Mutation trials on a minibinder against a Polyangia aldehyde-activating protein

Target, the aldehyde-activating protein from Polyangia (possibly a single domain of it): MDHDDTTRDAAATNATRTLHGSCHCGLVRFEVDHDPTAEATGCNCVNCTKVGVAGLIVNPAAFRLVQGEDALGMYTWGASGMRRYFCNHCGVHGFVRGNVAELGGEYVSVSLHSIDGVEITEVKVAHWDGRHDNWQAGPRETPWPILDAEIAVPVEV

Starting minibinder: GFEFDSDEEFEDFLRNAMRAIPAFMNQGLPPEMADDFREIIRAIKEYRKAKGGKKKALMKKIIEMLKEFFETYFGPDAFERFMRIFRRRRRRQ

Structure prediction before any mutation:
């Protein structure tokens, strides 16, 4: 009955894999354990928009910097102390370390565009409206607008 | 149960709660977490359409849904910890 187990095992095996990521010049390399069929997370916040990224959000235990710690630059922003890491040599962004203290911990958001060996153009992206602080609307399949007044919900009472 | 001083405070609480959740939606947490989150979103949409007593009832329901959500997925102290941090930040603004 290995065939029934093989079918179930194949589905479970495809649920989480070790994905490999890198910068452009090869100095920075990392790994992330993630379900390649899971949606990536996008946000129209100013930082994400200027960088041009979508993230694979994982527990820190699922992320490993394999090479290039001494080649990393870091940029911090926000009241929560977001930390974006990029290669100092080639400038490519790799991952962000964040902390949601009220929900019990740290997370890592790995740049989808830095993942190797995966058809990243087919990964679905769940889009949030962080620029307008509109988190309660939840995610949608297409990016939220970045302009304010012309795209805001009509003013009616 | 938790109470807010104004509708404006509740809206601010709601934004902060919903801002915190996306960091965890795709981390391999139980699949029911996404369904529970969608139910919270649905309740928020109903709240925004509601008036009078129904709006008040939905406000209380949403608070309990978020409390249960935080406690279920982030530990029994998670909602209290969130509220403490939220109110501290709000006083600083």
């Amino acid at each position: 009955m290995d065939h029934d187990d093989t079918t179930r095992d194949a589905a479970a095996t495809n649920a989480t894999r070790t994905l490999h990521g890198s910068c452009h010049c090869g100095l920075v390399r990392f790994e992330v354990d993630h379900d390649p069929t899971a949606e990536a997370t996008g946000c129209n916040c100013v930082n994400c928009t200027k960088v041009g990224v979508a993230g694979l959000i994982v527990n820190p235990a699922a992320f490993r910097l394999v090479q290039g710690e001494d080649a990393l630059g870091m940029y911090t922003w926000g009241a929560s102390g977001m930390r974006r890491y990029f290669c100092n040599h080639c400038g490519v962004h790799g991952f962000v370390r964040g902390n949601v203290a009220e929900l019990g911990g740290e997370y890592v958001s790995v740049s989808l565009h830095s993942i190797d060996g995966v058809e990243i153009t087919e990964v679905k992206v769940a889009h949030w409206d962080g620029r307008h602080d509109n988190w309660q609307a939840g995610p949608r399949e297409t990016p939220w607008p970045i302009l304010d007044a012309e795209i805001a919900v009509p003013v009616e009472v | 149960g938790f109470e807010f001083d104004s509708d404006e405070e509740f809206e601010d609480f709601l934004r902060n709660a919903m801002r915190a959740i996306p960091a965890f939606m795709n981390q391999g947490l139980p699949p029911e977490m996404a369904d529970d989150f969608r139910e919270i979103i649905r309740a928020i949409k109903e709240y925004r359409k509601a008036k009078g007593g129904k709006k008040k009832a939905l406000m209380k329901k949403i608070i309990e849904m978020l409390k249960e959500f935080f406690e279920t997925y982030f530990g029994p102290d998670a909602f209290e910890r969130f509220m403490r941090i939220f109110r501290r930040r709000r006083r600083r603004q």

The site had two nonpolar patches, one formed by target Trp128 and Trp135, the other by target Val100, Leu103 and Tyr107. The acidic target residues Asp133 and Glu102 lay beside them. The binder's first helix and the loop after it spanned both patches, with support from the other three helices. All structures and effects on binding described here were computed, and none was tested experimentally.

Each trial was made from the working design, the best so far, and compared with it. Mutations always refer to the binder.

Trial 1. The Met18Leu, Arg19Lys, Phe24Lys variant showed poorer predicted binding. In the first helix, binder Met18 had rested against target Trp135 and Gln136, while binder Arg19 had touched target Trp135 and formed a salt bridge with target Asp133. Binder Phe24, in the loop, had covered target Val100 and Leu103. The variant could not be placed reliably, so its contacts were unknown. A charged lysine facing those aliphatic residues was a plausible liability, but the three changes were not separated. The starting sequence remained the working design.

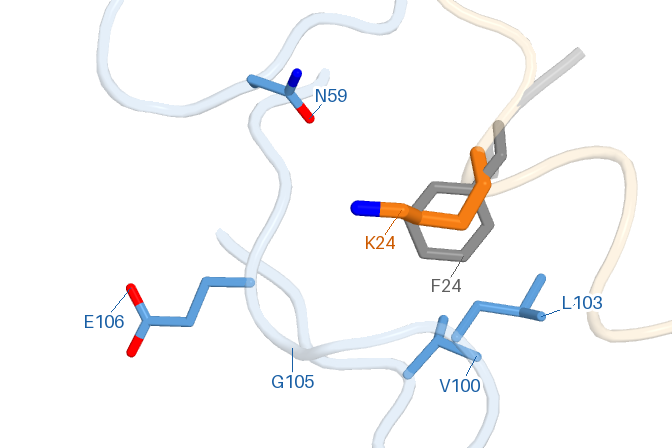
Phe24Lys near target Val100 and Leu103, with the old side chain in gray, the new one in orange and target residues in blue. Throughout, dashed lines are the polar contacts of just the one model drawn; a bond that most other predictions lack is treated as absent in the text.

Trial 2. Ala20Lys with Phe82Ala likely disfavored complex formation, according to the prediction. Binder Ala20, in the first helix, had sat against target Leu103, and binder Phe82, in the fourth, against target Glu102. No dependable binding geometry emerged. The lysine may have crowded a nonpolar spot, or removing the ring may have cost supporting surface. Neither mutation was kept.

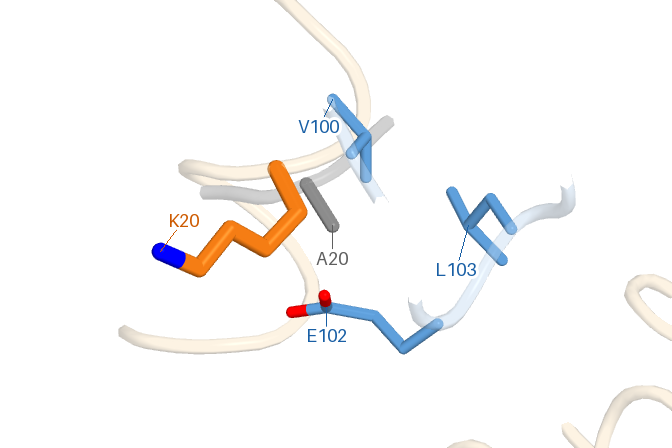
Ala20Lys laid onto the earlier design's pose, with target Val100, Glu102 and Leu103.

Trial 3. Benchmarked against the working design, the Ala20Val, Pro22Met, Met25Gln variant ranked higher for predicted binding. Binder Val20 reached target Val100 and Glu102 as well as Leu103. Binder Met22 kept the proline's contacts with both target tryptophans and added target Thr41. In the loop, binder Gln25 grazed target Ala126 and Trp128, where the methionine had made no lasting contact. Binder Arg15 and Met18 also gained tryptophan contacts, and binder Arg19 switched its salt bridge from target Asp133 to Glu102. Fuller coverage of both patches probably helped, and replacing a proline may have steadied the helix. All three mutations were carried forward and shared the credit.

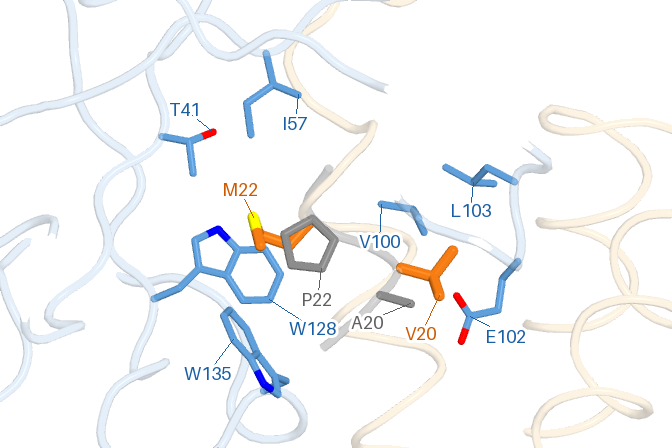
Pro22Met and Ala20Val with target Thr41, Val100, Leu103, Trp128 and Trp135.

Trial 4. Taken together, Val20Arg, Phe24Val and Ile85Leu appeared to disfavor binding strongly in the model. Binder Val20 and Phe24 had both leaned on target Leu103, and binder Ile85, in the fourth helix, on target Ala101 and Glu102. The new complex was too uncertain to read. All three changes faced the same target segment, and adding a long charged side chain while shrinking a neighbor may have spoiled the fit there. The set was discarded.

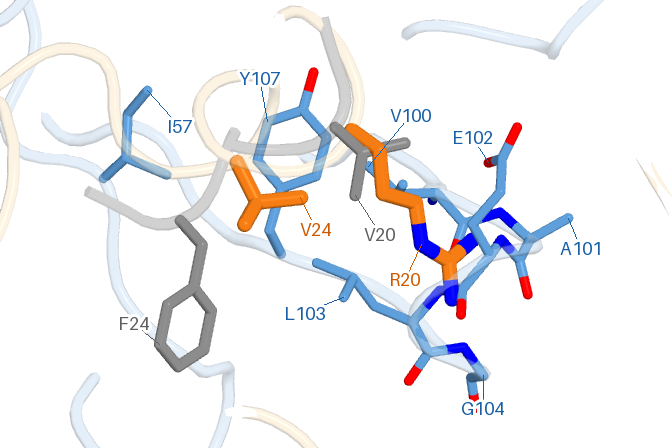
Val20Arg and Phe24Val laid onto the earlier design's pose, with target Val100, Glu102, Leu103 and Tyr107.

Trial 5. In the Met18Arg, Met22Thr variant, the predicted interaction with the target was greatly weakened. The two binder methionines, about a helical turn apart, had both lain against target Trp128 and Trp135. Methionine is flexible and nonpolar, and molds well to aromatic rings. Trading this pair for a charge and a short polar residue probably undid that packing, though the model offered no trustworthy arrangement to check. Both methionines stayed.

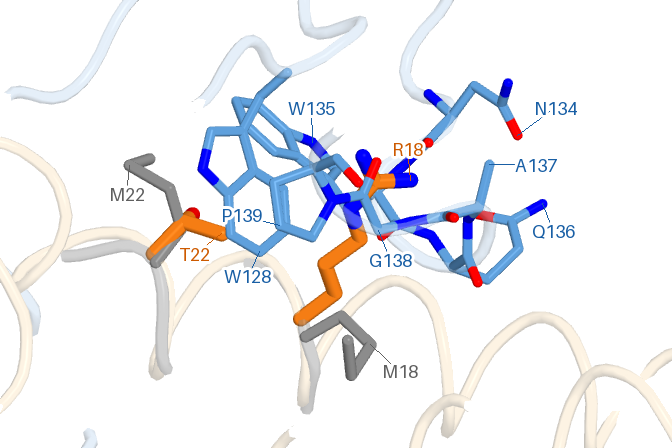
Met18Arg and Met22Thr laid onto the earlier design's pose, with target Trp128, Trp135 and Gln136.

Trial 6. The Ala23Leu variant was a keeper, predicted to bind the target better. Near the end of the first helix, binder Ala23 had only brushed target Ile57, Val100 and Tyr107. The leucine settled against target Val100 and Tyr107. It apparently filled nonpolar space that a methyl group could not, while still suiting a helix. This gain belonged to a single mutation, which joined the working design.

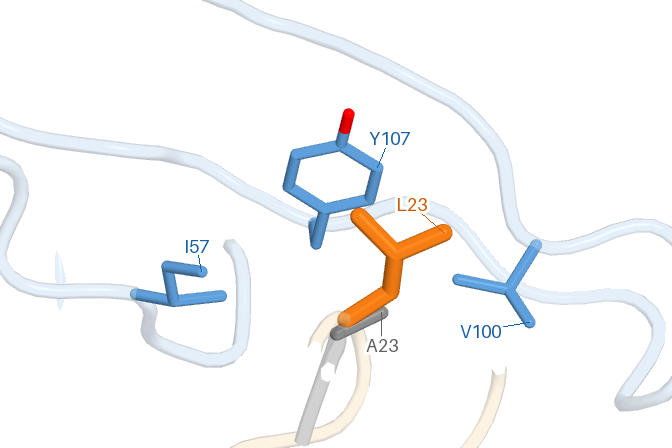
Ala23Leu with target Ile57, Val100 and Tyr107.

Trial 7. The Met22Pro, Leu23Ala, Gln25Met variant showed much poorer predicted binding. It restored three starting residues, leaving Val20 as the only change from the start. In the working design, binder Met22 had covered target Thr41 and the tryptophans, binder Leu23 had met target Val100 and Tyr107, and binder Gln25 had made a backbone-to-backbone hydrogen bond with target Asn59. No credible pose was found for the variant. The result suggested that Val20 alone could not account for the earlier gains, and the reversions were rejected.

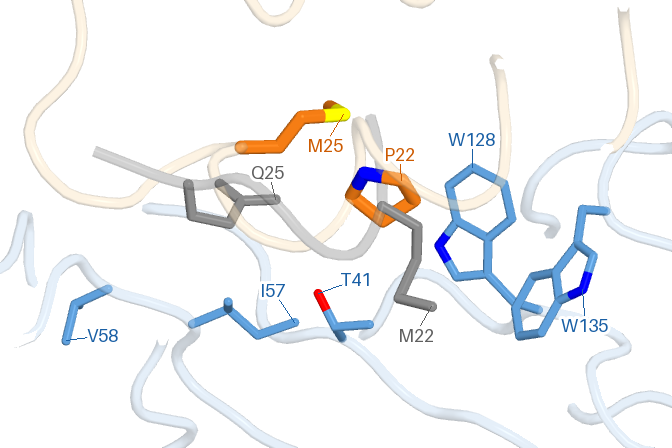
Gln25Met and Met22Pro laid onto the earlier design's pose, with target Thr41, Ile57, Trp128 and Trp135.

Trial 8. Phe24Met with Glu80Asp likely favored complex formation, as modeled. Binder Phe24 had by then been touching only target Leu103, whereas the methionine reached target Val100 too. Binder Phe70, in the third helix, also regained contact with target Leu103. Binder position 80, in the fourth helix, had no consistent target contact as either acid. A flexible chain fitting the patch better than a rigid ring was the likelier explanation, although it was not tested alone. Both mutations were retained.

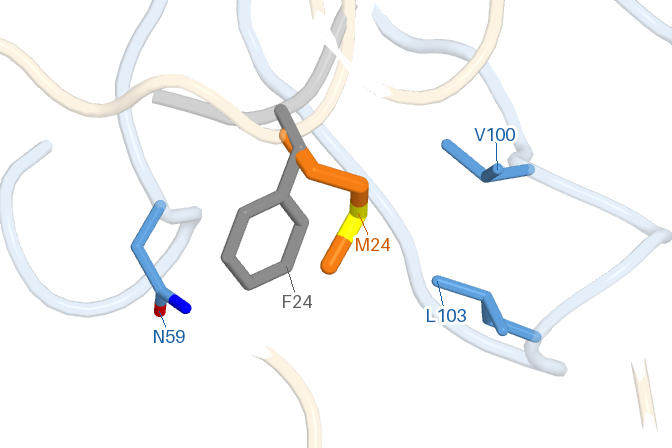
Phe24Met with target Asn59, Val100 and Leu103.

Trial 9. Against the working design, the Leu29Arg variant ranked about equally for predicted binding. This binder loop position made no persistent contact with the target as leucine or as arginine. The added charge seemed to find no partner, and the leucine stayed.

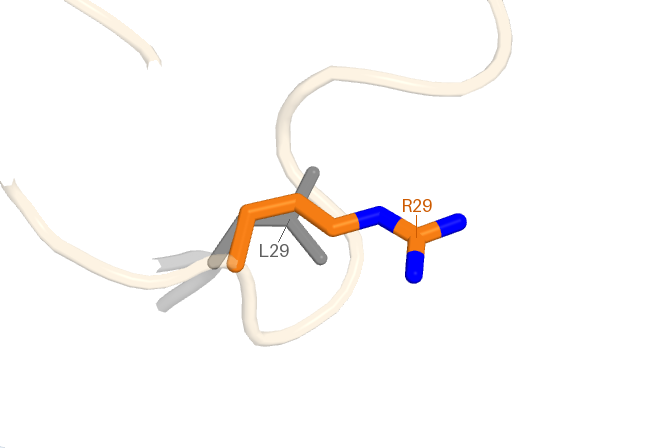
Leu29Arg, with no target residue close enough to be drawn.

Trial 10. Taken together, Pro30Ala and Phe37Arg appeared roughly binding-neutral in the model. Binder position 30, in the loop, stayed clear of the target. In the second helix, binder Phe37 had lain against target Trp128 and Pro139, and the arginine exchanged those contacts for a salt bridge with target Glu39. Binder Ile41 picked up target Gly138, while binder Arg15 lost target Trp135. The new charge pair may simply have offset the lost packing. The mutations were not adopted.

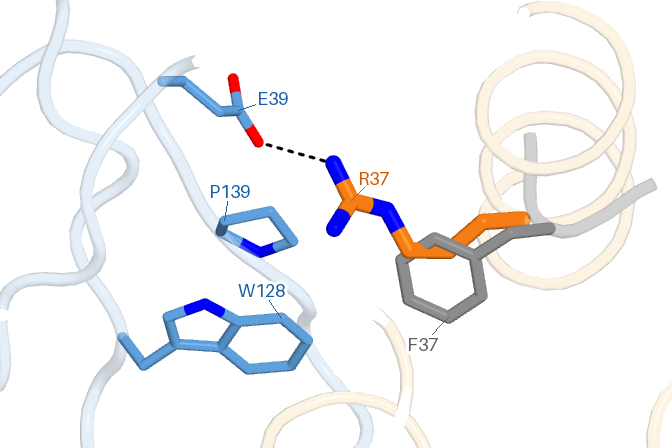
Phe37Arg with target Glu39, Trp128 and Pro139.

Trial 11. In the Ile41Val variant, the predicted interaction with the target was essentially preserved. Binder Ile41, in the second helix, had no regular target contact in the working design, and the valine only skimmed target Ala137. One carbon fewer at the rim of the site seemed to matter little. The isoleucine remained.

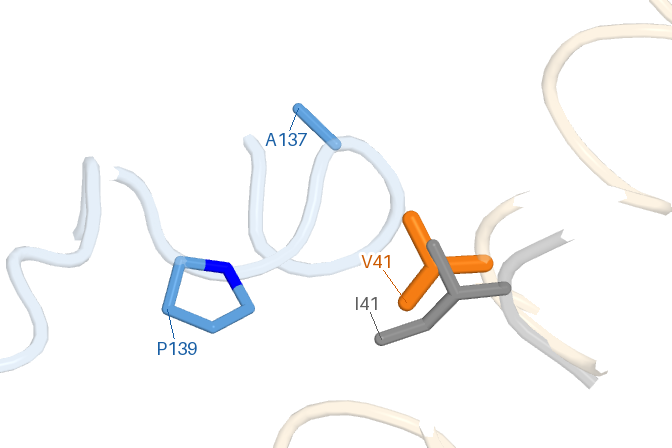
Ile41Val with target Ala137 and Pro139.

Trial 12. The Gln27Leu variant was a drop, predicted to bind the target worse. Binder Gln27, in the loop, had made only glancing contact with target Ile57. The leucine lay against target Ile57, Val58 and Asn59, while binder Arg15 lost its contact with target Trp135. More local packing therefore did not mean a better design. The loop may have preferred a polar residue, but the contacts did not clearly explain the decline. The glutamine stayed.

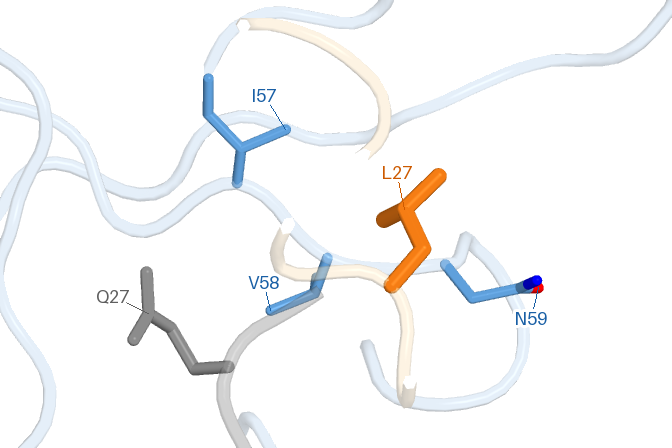
Gln27Leu with target Ile57, Val58 and Asn59, the old binder laid onto the new pose.

Trial 13. The Arg19Met variant showed about unchanged predicted binding. In the working design, binder Arg19 had rested on target Trp135 without a steady salt bridge, and methionine made the same contact. Binder Phe70 slipped off target Leu103 at no evident cost. The long hydrocarbon stretch of the side chain seemed to matter more here than its charge. The arginine was left in place.

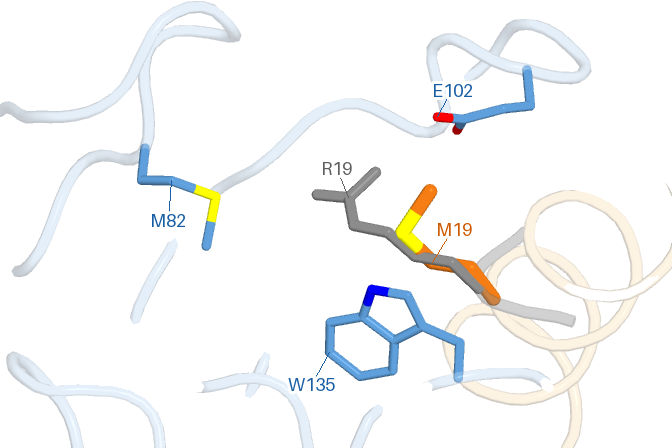
Arg19Met with target Met82, Glu102 and Trp135.

Trial 14. Val20Arg likely disfavored complex formation, and by a large predicted margin. Binder Val20 had nestled among target Val100, Glu102 and Leu103. The arginine formed a salt bridge with target Glu102 and still touched Leu103, but gave up Val100. Binder Phe74, in the third helix, also lost target Leu103. The salt bridge apparently could not repay the disturbed nonpolar packing. This isolated result made the long cations at binder position 20 plausible culprits in trials 2 and 4 as well. The valine was kept.

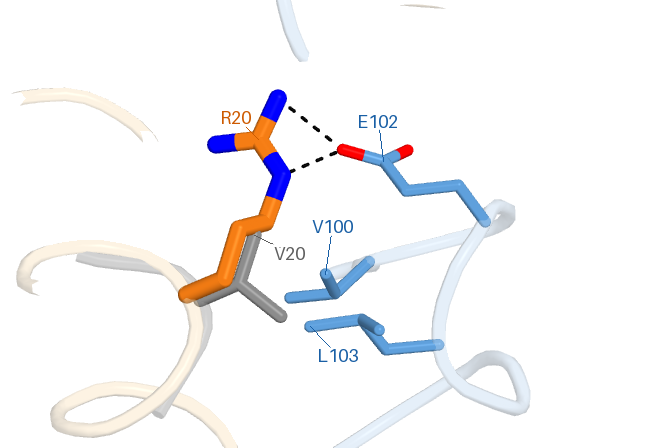
Val20Arg with target Val100, Glu102 and Leu103.

Trial 15. Benchmarked against the working design, the Phe37Arg, Phe74Arg variant ranked higher for predicted binding. Binder Arg37 again paired with target Glu39 and gave up Pro139, but this time kept contact with target Trp128. Binder Arg74 lay against target Leu103, as the phenylalanine had. Binder Met18, Ile41 and Ile85 gained contacts with target Trp128, Gly138 and Ala101, respectively. Meanwhile binder Arg15 lost target Trp135, and binder Val20 and Met24 lost target Val100. Arginine can pack with its stem while leaving its charge exposed, which may have suited these flanking positions near acidic target residues. Phe37Arg had brought no gain alongside Pro30Ala, and Phe74Arg was never tried alone, so the credit stayed with the pair. Both were carried forward.

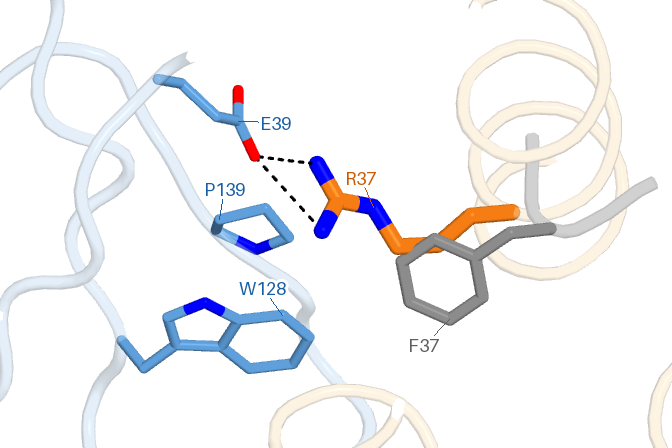
Phe37Arg with target Glu39, Trp128 and Pro139.

The trial 15 variant was the best overall, with a confidently modeled interface and far better predicted binding than the start. It carried Ala20Val, Pro22Met, Ala23Leu, Phe24Met, Met25Gln, Phe37Arg, Phe74Arg and Glu80Asp.

Final minibinder: GFEFDSDEEFEDFLRNAMRVIMLMQNQGLPPEMADDRREIIRAIKEYRKAKGGKKKALMKKIIEMLKEFFETYRGPDAFDRFMRIFRRRRRRQ

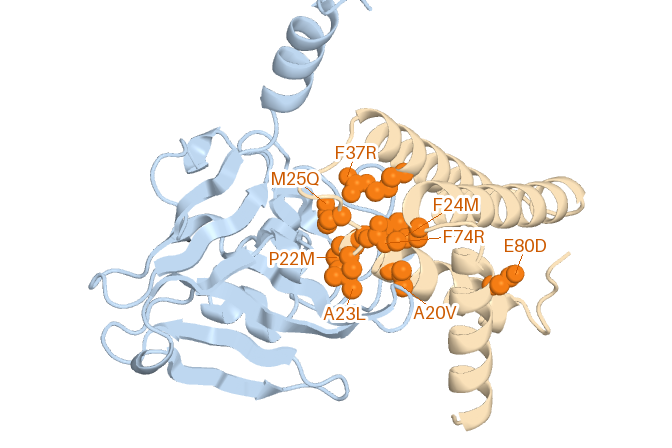
The whole final complex, with the target in pale blue, the binder in pale orange and the side chains that differ from the start as orange spheres.

For this target, the predictions favored close nonpolar coverage of both patches. Methionines at binder positions 18 and 22 covered target Trp128 and Trp135, and a long side chain at binder position 19, arginine or methionine, also lay on Trp135. The other patch favored a compact valine at binder position 20 and a methionine at 24 against target Leu103, with a leucine at 23 against target Val100 and Tyr107. Binder Arg74, Phe82 and Ile85 flanked that patch.

Charge was favored around the edges, where binder Arg15 paired with target Asp133, binder Arg37 with target Glu39, and binder Arg19 and Arg89 with target Glu102. The clearest thing to avoid was a long cation at binder position 20, even one that made a salt bridge. The predictions also went against alanine in place of leucine at binder position 23, and leucine in place of glutamine at 27. With less certainty, since they were tried only in combinations, they disfavored a charge at binder position 18, proline or threonine at 22, and lysine or valine at 24.